Designing a minibinder against arsenate reductase ArsC

The surface this binder covers on ArsC, an arsenate reductase from Gammaproteobacteria, centres on one exposed helix. Nonpolar side chains line much of it, charged ones sit at its end, and flanking loops and a second helical segment complete the patch.

The target sequence: MKILFICTHNACRSILSEAIARQLGRGRIQVASAGSNPATQVHPLTLAYLRDRGYRTDGLHCKSIDALGSFGPQAVVTVCDQAAQEPCPVWLRTALKVHWGLPDPSRQAGSDQDRAECFARVIATIEQRIARLLEQPFETMDAEQLTCLLGDAGGQG

The starting binder, 66 residues long: GMSLRELIREAVDMWFEWAEEEGYKGANNIRFMFYFALQYLNMQGVEDFDEEEVLEIVKEIYRERQ

Co-folded model of the target and the binder:
């Protein structure tokens, strides 16, 4: 299954989702991420907490949705509320659309420890969502079945 | 082209600049600094580096800054 994760800046939440999904779903899930208004760099703590949890970070970078014109996702997953409200480009209109909202751990108020705990919870949430997808034979599902699966995977975490 | 050590020094400098700008108190975390340096090398298109060598260079550059 080809999945495109979108948030506004493509610096934290969509990067976390891409890295986790590409590694846990290797052989079954192809994944990319993008932003509607991409930042200049991936948030440094996004990279740090991914590596600390054993995820590879090579190739992760901020990029615009338009840079992925040839990716051809079956599903577009928004991970921030702002991206969910934005219109899709024409070439994404046929993709299944689902919202897997996440808090932004890079903007977590409080101490560095509070932020570390928020990163851990967000990472765990993404891991659980991907694990629920991987439990199902989504390769054999039609669009209605996939829409239900994607909705259920994102809602129970 | 910059040498491997020069690229890693640039990465460590950027890490501390980012930490200062963001008010991040954990900038002396060698492991996180090392992860940032690895990503920087990847973004510069550097291939065929030994991660253990990169870690040792990061530690050396950190000691020099003390």
């Amino acid at each position: 299954m080809k999945i495109l994760f979108i948030c506004t800046h493509n610096a934290c939440r969509s990067i976390l989702s891409e890295a986790i999904a590409r590694q846990l779903g290797r052989g079954r899930i192809q994944v990319a991420s993008a932003g509607s208004n991409p930042a200049t760099q991936v948030h440094p703590l996004t990279l740090a907490y991914l590596r600390d949890r054993g995820y590879r970070t090579d190739g992760l970078h901020c990029k615009s949705i338009d840079a992925l014109g040839s990716f051809g996702p079956q599903a577009v997953v928004t991970v921030c509320d702002q991206a969910a409200q934005e219109p899709c480009p024409v070439w994404l209109r046929t993709a299944l659309k689902v919202h897997w909202g996440l808090p932004d751990p890079s903007r977590q108020a409080g101490s560095d420890q509070d932020r570390a705990e928020c990163f851990a919870r967000v990472i765990a949430t993404i891991e659980q969502r991907i694990a629920r997808l991987l439990e199902q034979p989504f390769e054999t599902m039609d669009a209605e079945q996939l829409t239900c699966l994607l909705g259920d995977a994102g809602g129970q975490g | 082209g910059m040498s491997l050590r020069e690229l890693i020094r640039e990465a460590v400098d950027m890490w501390f600049e980012w930490a200062e700008e963001e008010g991040y108190k954990g900038a002396n975390n060698i492991r996180f600094m090392f992860y940032f340096a690895l990503q920087y090398l990847n973004m510069q298109g550097v291939e065929d580096f030994d991660e253990e060598e990169v870690l040792e260079i990061v530690k050396e550059i950190y000691r020099e800054r003390q």

Nothing here is measured in a lab: every structure and every outcome is computed. Each trial makes one or more swaps in the current lead, the best binder so far, and is compared with it.

1. What is E51P likely to do to binding? The binder's Glu51, in helix 3, forms a salt bridge with the target's Arg51. The swap likely diminishes binding sharply, and no reliable complex emerges. Proline removes the negative charge and lacks the backbone NH that a helix uses, so either loss could be responsible.

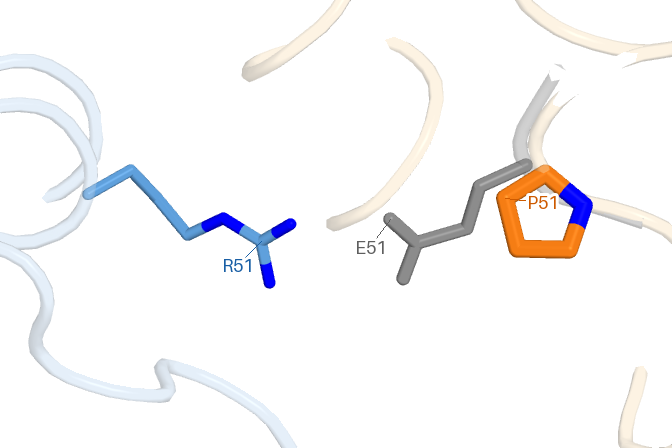
E51P laid onto the earlier pose by the target's Arg51, with the old side chain gray, the new one orange and target residues blue. Dashes in these pictures mark polar contacts in a single prediction; the discussion ignores those that don't recur across predictions.

2. Should K25R be considered a gain-of-binding variant? The binder's Lys25, in the loop after helix 1, hydrogen-bonds through its backbone to the target's Asp112. Yes, it is predicted to gain binding, and it becomes the current lead. Arg25 keeps the positive charge but only grazes Asp112, so the contacts don't explain the gain.

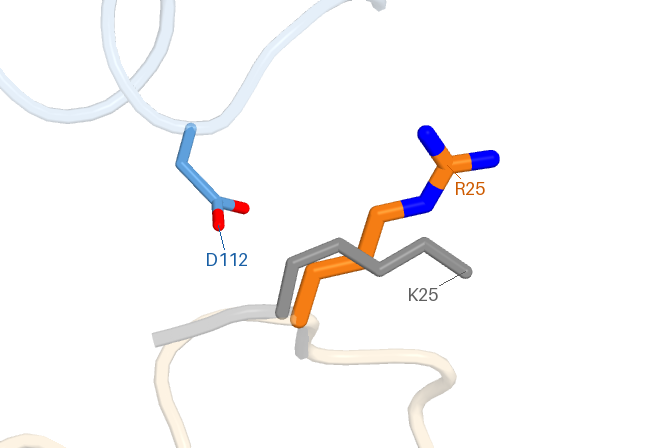
K25R beside the target's Asp112.

3. Is Y35H expected to increase affinity? The binder's Tyr35, in helix 2, rests against the target's Ala48 and Arg51 and hydrogen-bonds to Asp52. No, a large decrease is expected, with no convincing placement of the binder. Histidine is shorter and probably cannot cover the same surface while reaching Asp52.

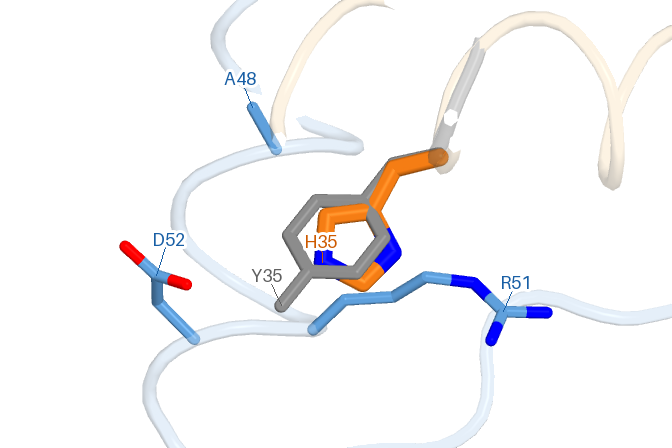
Y35H laid onto the earlier pose, with the target's Ala48, Arg51 and Asp52.

4. Is Y35R, replacing that same tyrosine, a predicted help, hindrance or neither? A major hindrance, leaving the binding mode uncertain. Arginine could in principle pair with the target's Asp52, but it gives up the aromatic ring and brings positive charge near the target's Arg51. Hydrogen-bonding ability alone seems insufficient here.

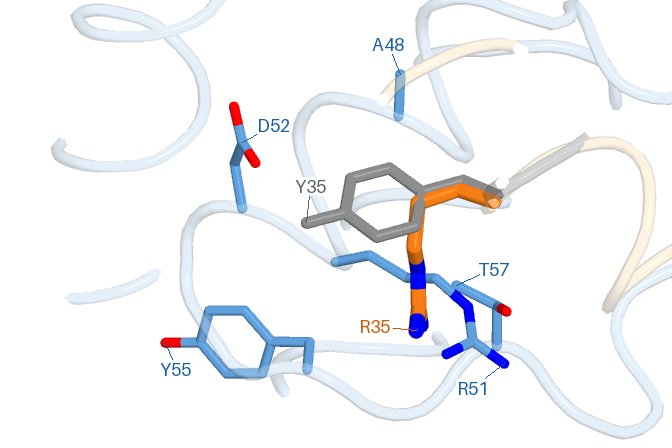
Y35R laid onto the earlier pose, with the target's Ala48, Arg51, Asp52, Tyr55 and Thr57.

5. Does F32N outperform the current lead in predicted binding? The binder's Phe32, in helix 2, nestles against the target's Leu45, Ala48 and Tyr49. No, it underperforms badly, and no dependable pose is found. A small polar amide is presumably a poor substitute for a phenyl ring on this largely nonpolar patch.

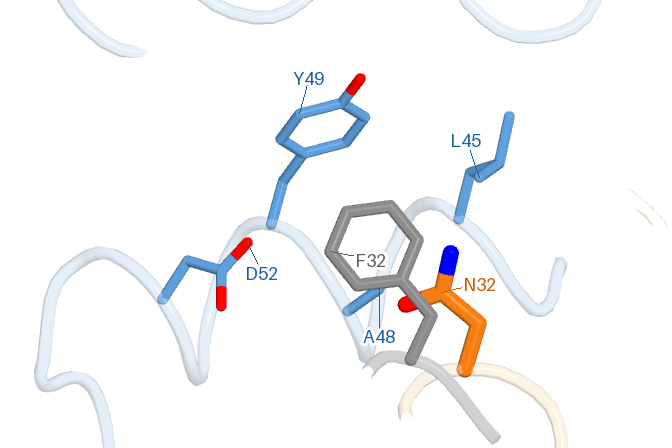
F32N with the target's Leu45, Ala48, Tyr49 and Asp52.

6. How does R31W affect the modelled bound state? The binder's Arg31, in helix 2, makes a salt bridge with the target's Asp52. The bound state is strongly destabilised, and its geometry becomes unclear. Tryptophan is bulky and neutral, so the likely cost is the lost charge pair.

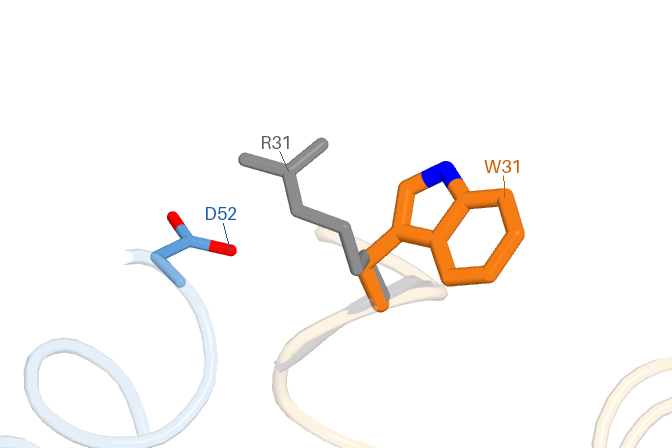
R31W laid onto the earlier pose, near the target's Asp52.

7. What is F32W likely to do to binding? It puts a larger ring where the binder's Phe32 meets the target's Leu45, Ala48 and Tyr49. It likely diminishes binding greatly, yielding no trustworthy complex. Aromatic character is evidently not enough, and the indole may be too big for the space.

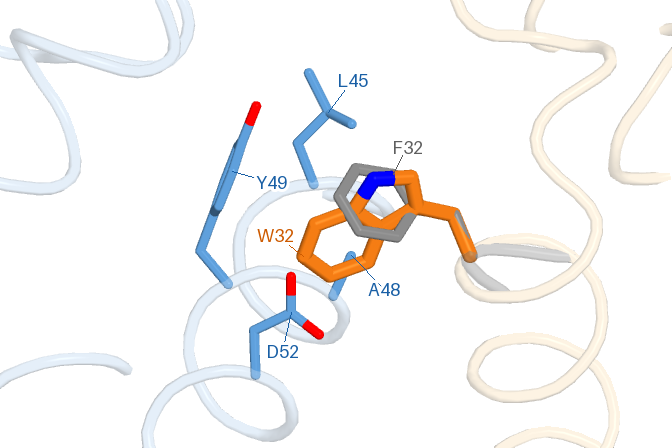
F32W laid onto the earlier pose, with the target's Leu45, Ala48, Tyr49 and Asp52.

8. Should W18Y/Y35F be considered a gain-of-binding variant? The binder's Trp18, in helix 1, lies against the target's His43, Pro44 and Leu45, while Tyr35 touches Ala48 and Arg51 and hydrogen-bonds to Asp52. No, it is predicted to lose binding heavily, with no settled pose. One swap shrinks a ring and the other removes a hydroxyl, and this trial cannot separate their effects.

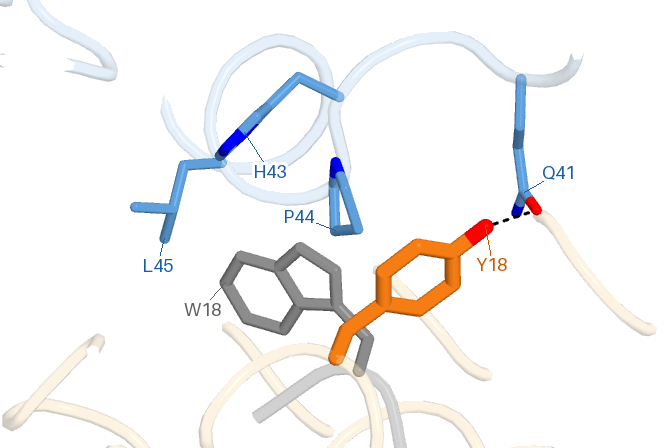
W18Y with the target's Gln41, His43, Pro44 and Leu45.

9. Is R25A expected to increase affinity? In the current lead, the binder's Arg25 only brushes the target's Asp112. No, a steep decrease is expected, and the binder has no clear placement. So light a contact hardly explains this. Since lysine and arginine both support a complex, a long, positive side chain may help through attraction to Asp112 or by shaping the loop.

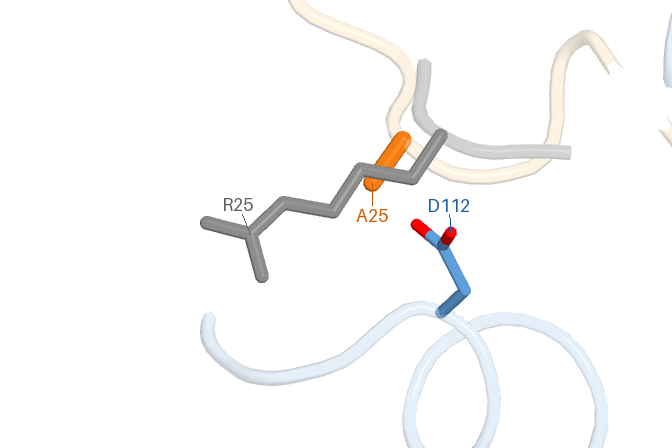
R25A beside the target's Asp112.

10. What is the predicted verdict on R31F: help, hindrance or neither? It replaces the binder arginine that pairs with the target's Asp52. A severe hindrance, with no credible docking. Phenylalanine fares like tryptophan despite being smaller, which strengthens the inference that this position needs its charge.

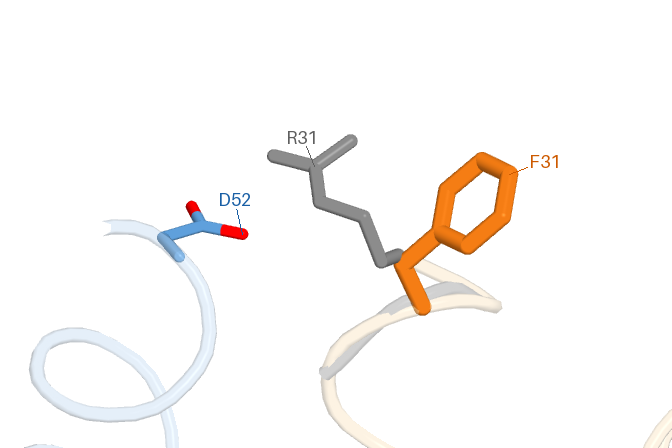
R31F laid onto the earlier pose, near the target's Asp52.

11. Does F32Y/E51K outperform the current lead in predicted binding? The binder's Phe32 sits on the target's Leu45, Ala48 and Tyr49, and its Glu51 now only skims the target's Arg51. No, the pair falls far short, without a reliable pose. The added hydroxyl could crowd the patch, or the lysine could repel Arg51, and neither can be singled out.

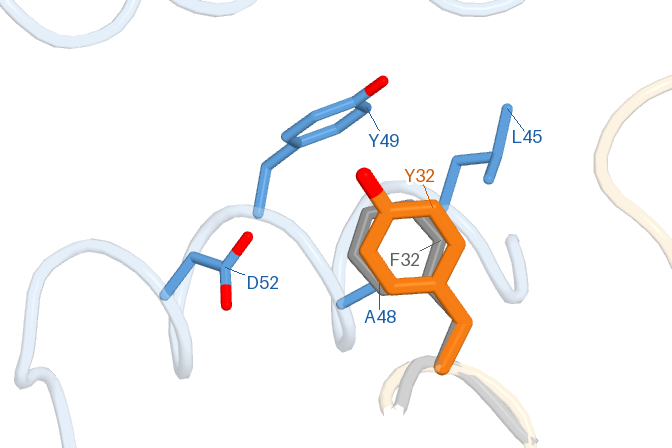
F32Y laid onto the earlier pose, with the target's Leu45, Ala48, Tyr49 and Asp52.

12. How does F32S affect the modelled bound state? Again the swap removes the binder's ring from the target's Leu45, Ala48 and Tyr49. The bound state is greatly destabilised and no longer well defined. Serine, tiny and polar, would probably leave a gap over that surface.

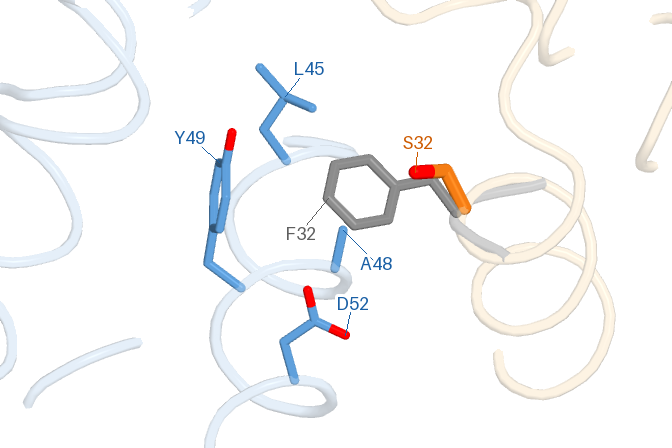
F32S laid onto the earlier pose, with the target's Leu45, Ala48, Tyr49 and Asp52.

13. What is L38N likely to do to binding? The binder's Leu38, in helix 2, makes only glancing contact with the target's Arg51. It likely diminishes binding drastically, and the pose is left in doubt. The interface contacts don't account for this. Leucine may support the binder's own fold, since it is more hydrophobic than asparagine and better suited to a helix.

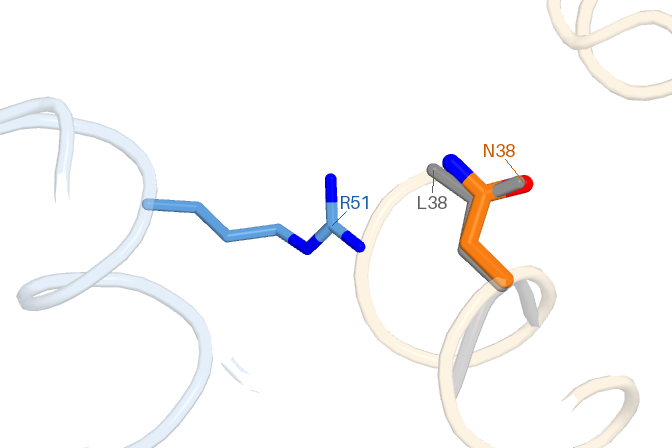
L38N laid onto the earlier pose, near the target's Arg51.

14. Should W18Y/L38S be considered a gain-of-binding variant? The binder's Trp18 covers the target's His43, Pro44 and Leu45, and Leu38 lightly touches Arg51. No, a large loss is predicted, with no convincing complex. Serine may share asparagine's drawbacks at position 38, but W18Y has not been tried alone, so the blame stays unassigned.

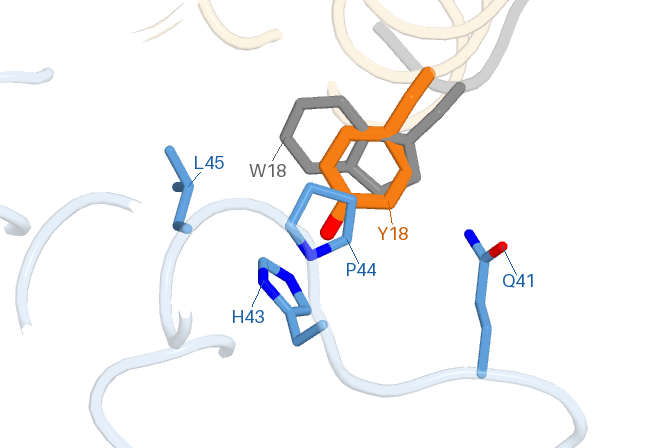
W18Y with the target's Gln41, His43, Pro44 and Leu45.

15. Is Y24R/E51I expected to increase affinity? The binder's loop residue Tyr24 leans on the target's Leu45 and Asp112, while Glu51 grazes the target's Arg51. No, a large decrease is expected, and no firm arrangement appears. Losing the ring over Leu45, losing the acid near Arg51, or both could be the cause.

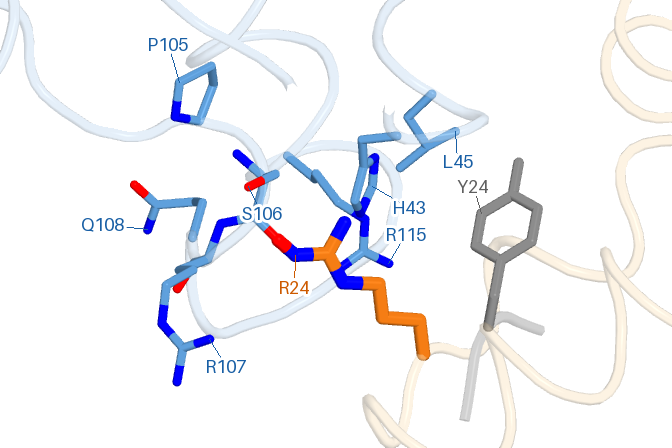
Y24R with the target's His43, Leu45, Pro105, Ser106, Arg107, Gln108 and Arg115.

16. Is E22D a predicted help, hindrance or neither? The binder's Glu22, in helix 1, has no lasting contact with the target. A help, and this variant, which retains K25R, becomes the current lead. Asp22 forms a salt bridge with the target's Arg115. The charge is unchanged, so the shorter, less flexible side chain probably positions its carboxylate better.

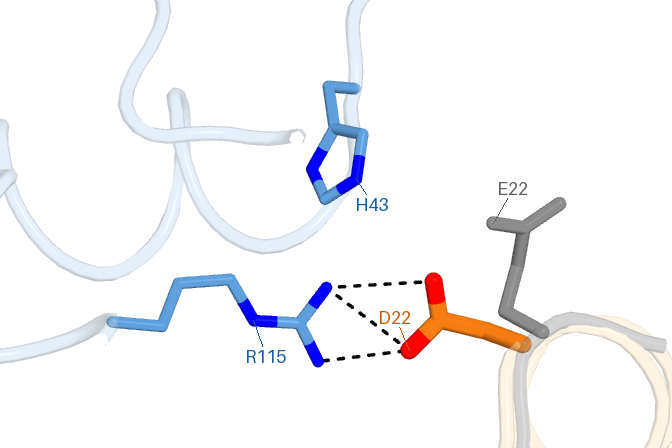
E22D with the target's His43 and Arg115.

17. Does F32V outperform the current lead in predicted binding? The binder's Phe32 still rests on the target's Leu45, Ala48 and Tyr49. No, it underperforms by a wide margin, with no dependable pose. Valine is nonpolar, but short and less comfortable in a helix. With smaller and larger replacements both faring poorly, the site appears to select for phenylalanine's size and shape.

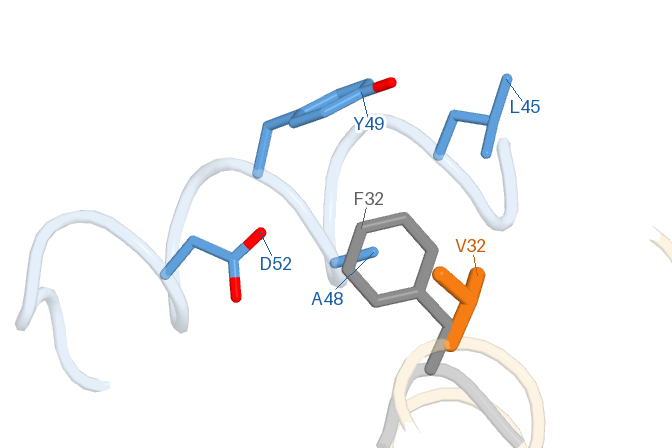
F32V with the target's Leu45, Ala48, Tyr49 and Asp52.

18. How does W18Q affect the modelled bound state? It replaces the binder tryptophan spanning the target's His43, Pro44 and Leu45. The bound state is heavily destabilised, and the placement is uncertain. This swap stands alone, so it shows that position 18 matters, probably because a broad indole covers a surface that a slim polar chain cannot.

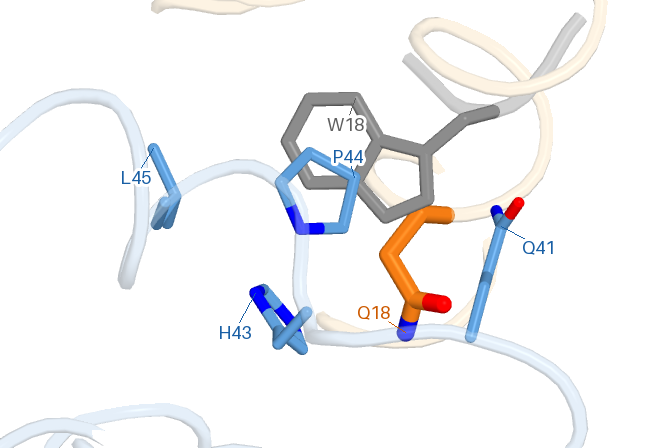
W18Q with the target's Gln41, His43, Pro44 and Leu45.

19. What is F36Y/M43Y likely to do to binding? In the binder's helix 2, Phe36 rests on the target's Pro44, while Met43 has no consistent target contact in the current lead. The pair likely enhances binding and is carried forward. Tyr36 stays on Pro44 and adds a hydrogen bond to the target's Gln41, while Tyr43 settles against His61. Both plausibly extend the interface, but neither is tested alone.

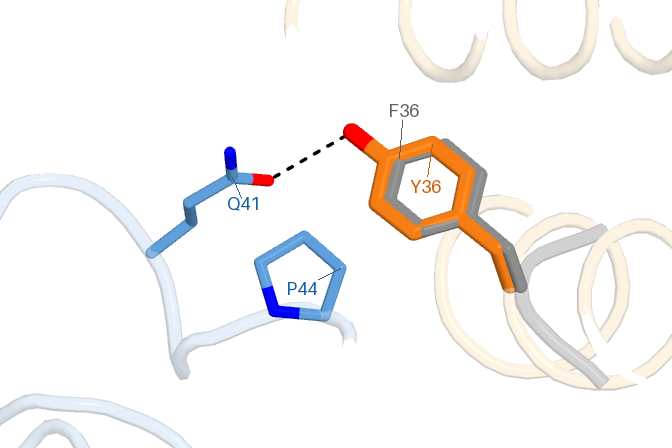
F36Y with the target's Gln41 and Pro44.

The best design overall carries E22D/K25R/F36Y/M43Y. It is predicted to bind far better than the start, with a confidently modelled interface.

Its sequence: GMSLRELIREAVDMWFEWAEEDGYRGANNIRFMFYYALQYLNYQGVEDFDEEEVLEIVKEIYRERQ

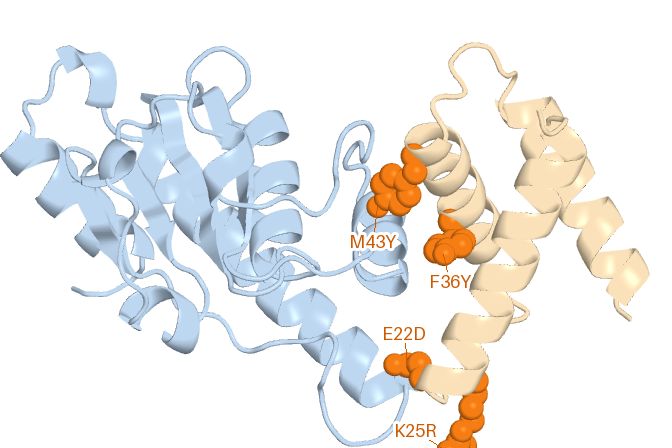
The final complex, with the target pale blue, the binder pale orange and side chains that differ from the start as orange spheres.

The predictions favor closely fitted aromatic rings along the target's central helix. The binder's Trp18 covers His43, Pro44 and Leu45, Phe32 fits against Leu45, Ala48 and Tyr49, and Tyr35 combines contact with Ala48 and Arg51 with a hydrogen bond to Asp52. The binder's Trp15 on Pro44, Tyr24 by Leu45 and Asp112, and Gln39, which hydrogen-bonds to Thr57 and the Leu60 backbone, also contribute contacts, though none is tested alone.

Around that centre, the predictions favor matching charges: the binder's Arg31 for the target's Asp52, Asp22 for Arg115, and Arg25 near Asp112, where its backbone makes a hydrogen bond in the final model. Tyrosines at binder positions 36 and 43 are favored as a pair, reaching the target's Gln41 and His61.

They argue against resizing the binder's Phe32, replacing Trp18 or Tyr35, trading Arg31 for a ring, or trimming Arg25 to alanine. Asparagine at 38 and proline at 51 are also best avoided. Here the favored swaps refine the edges of the interface and preserve the rings at its centre.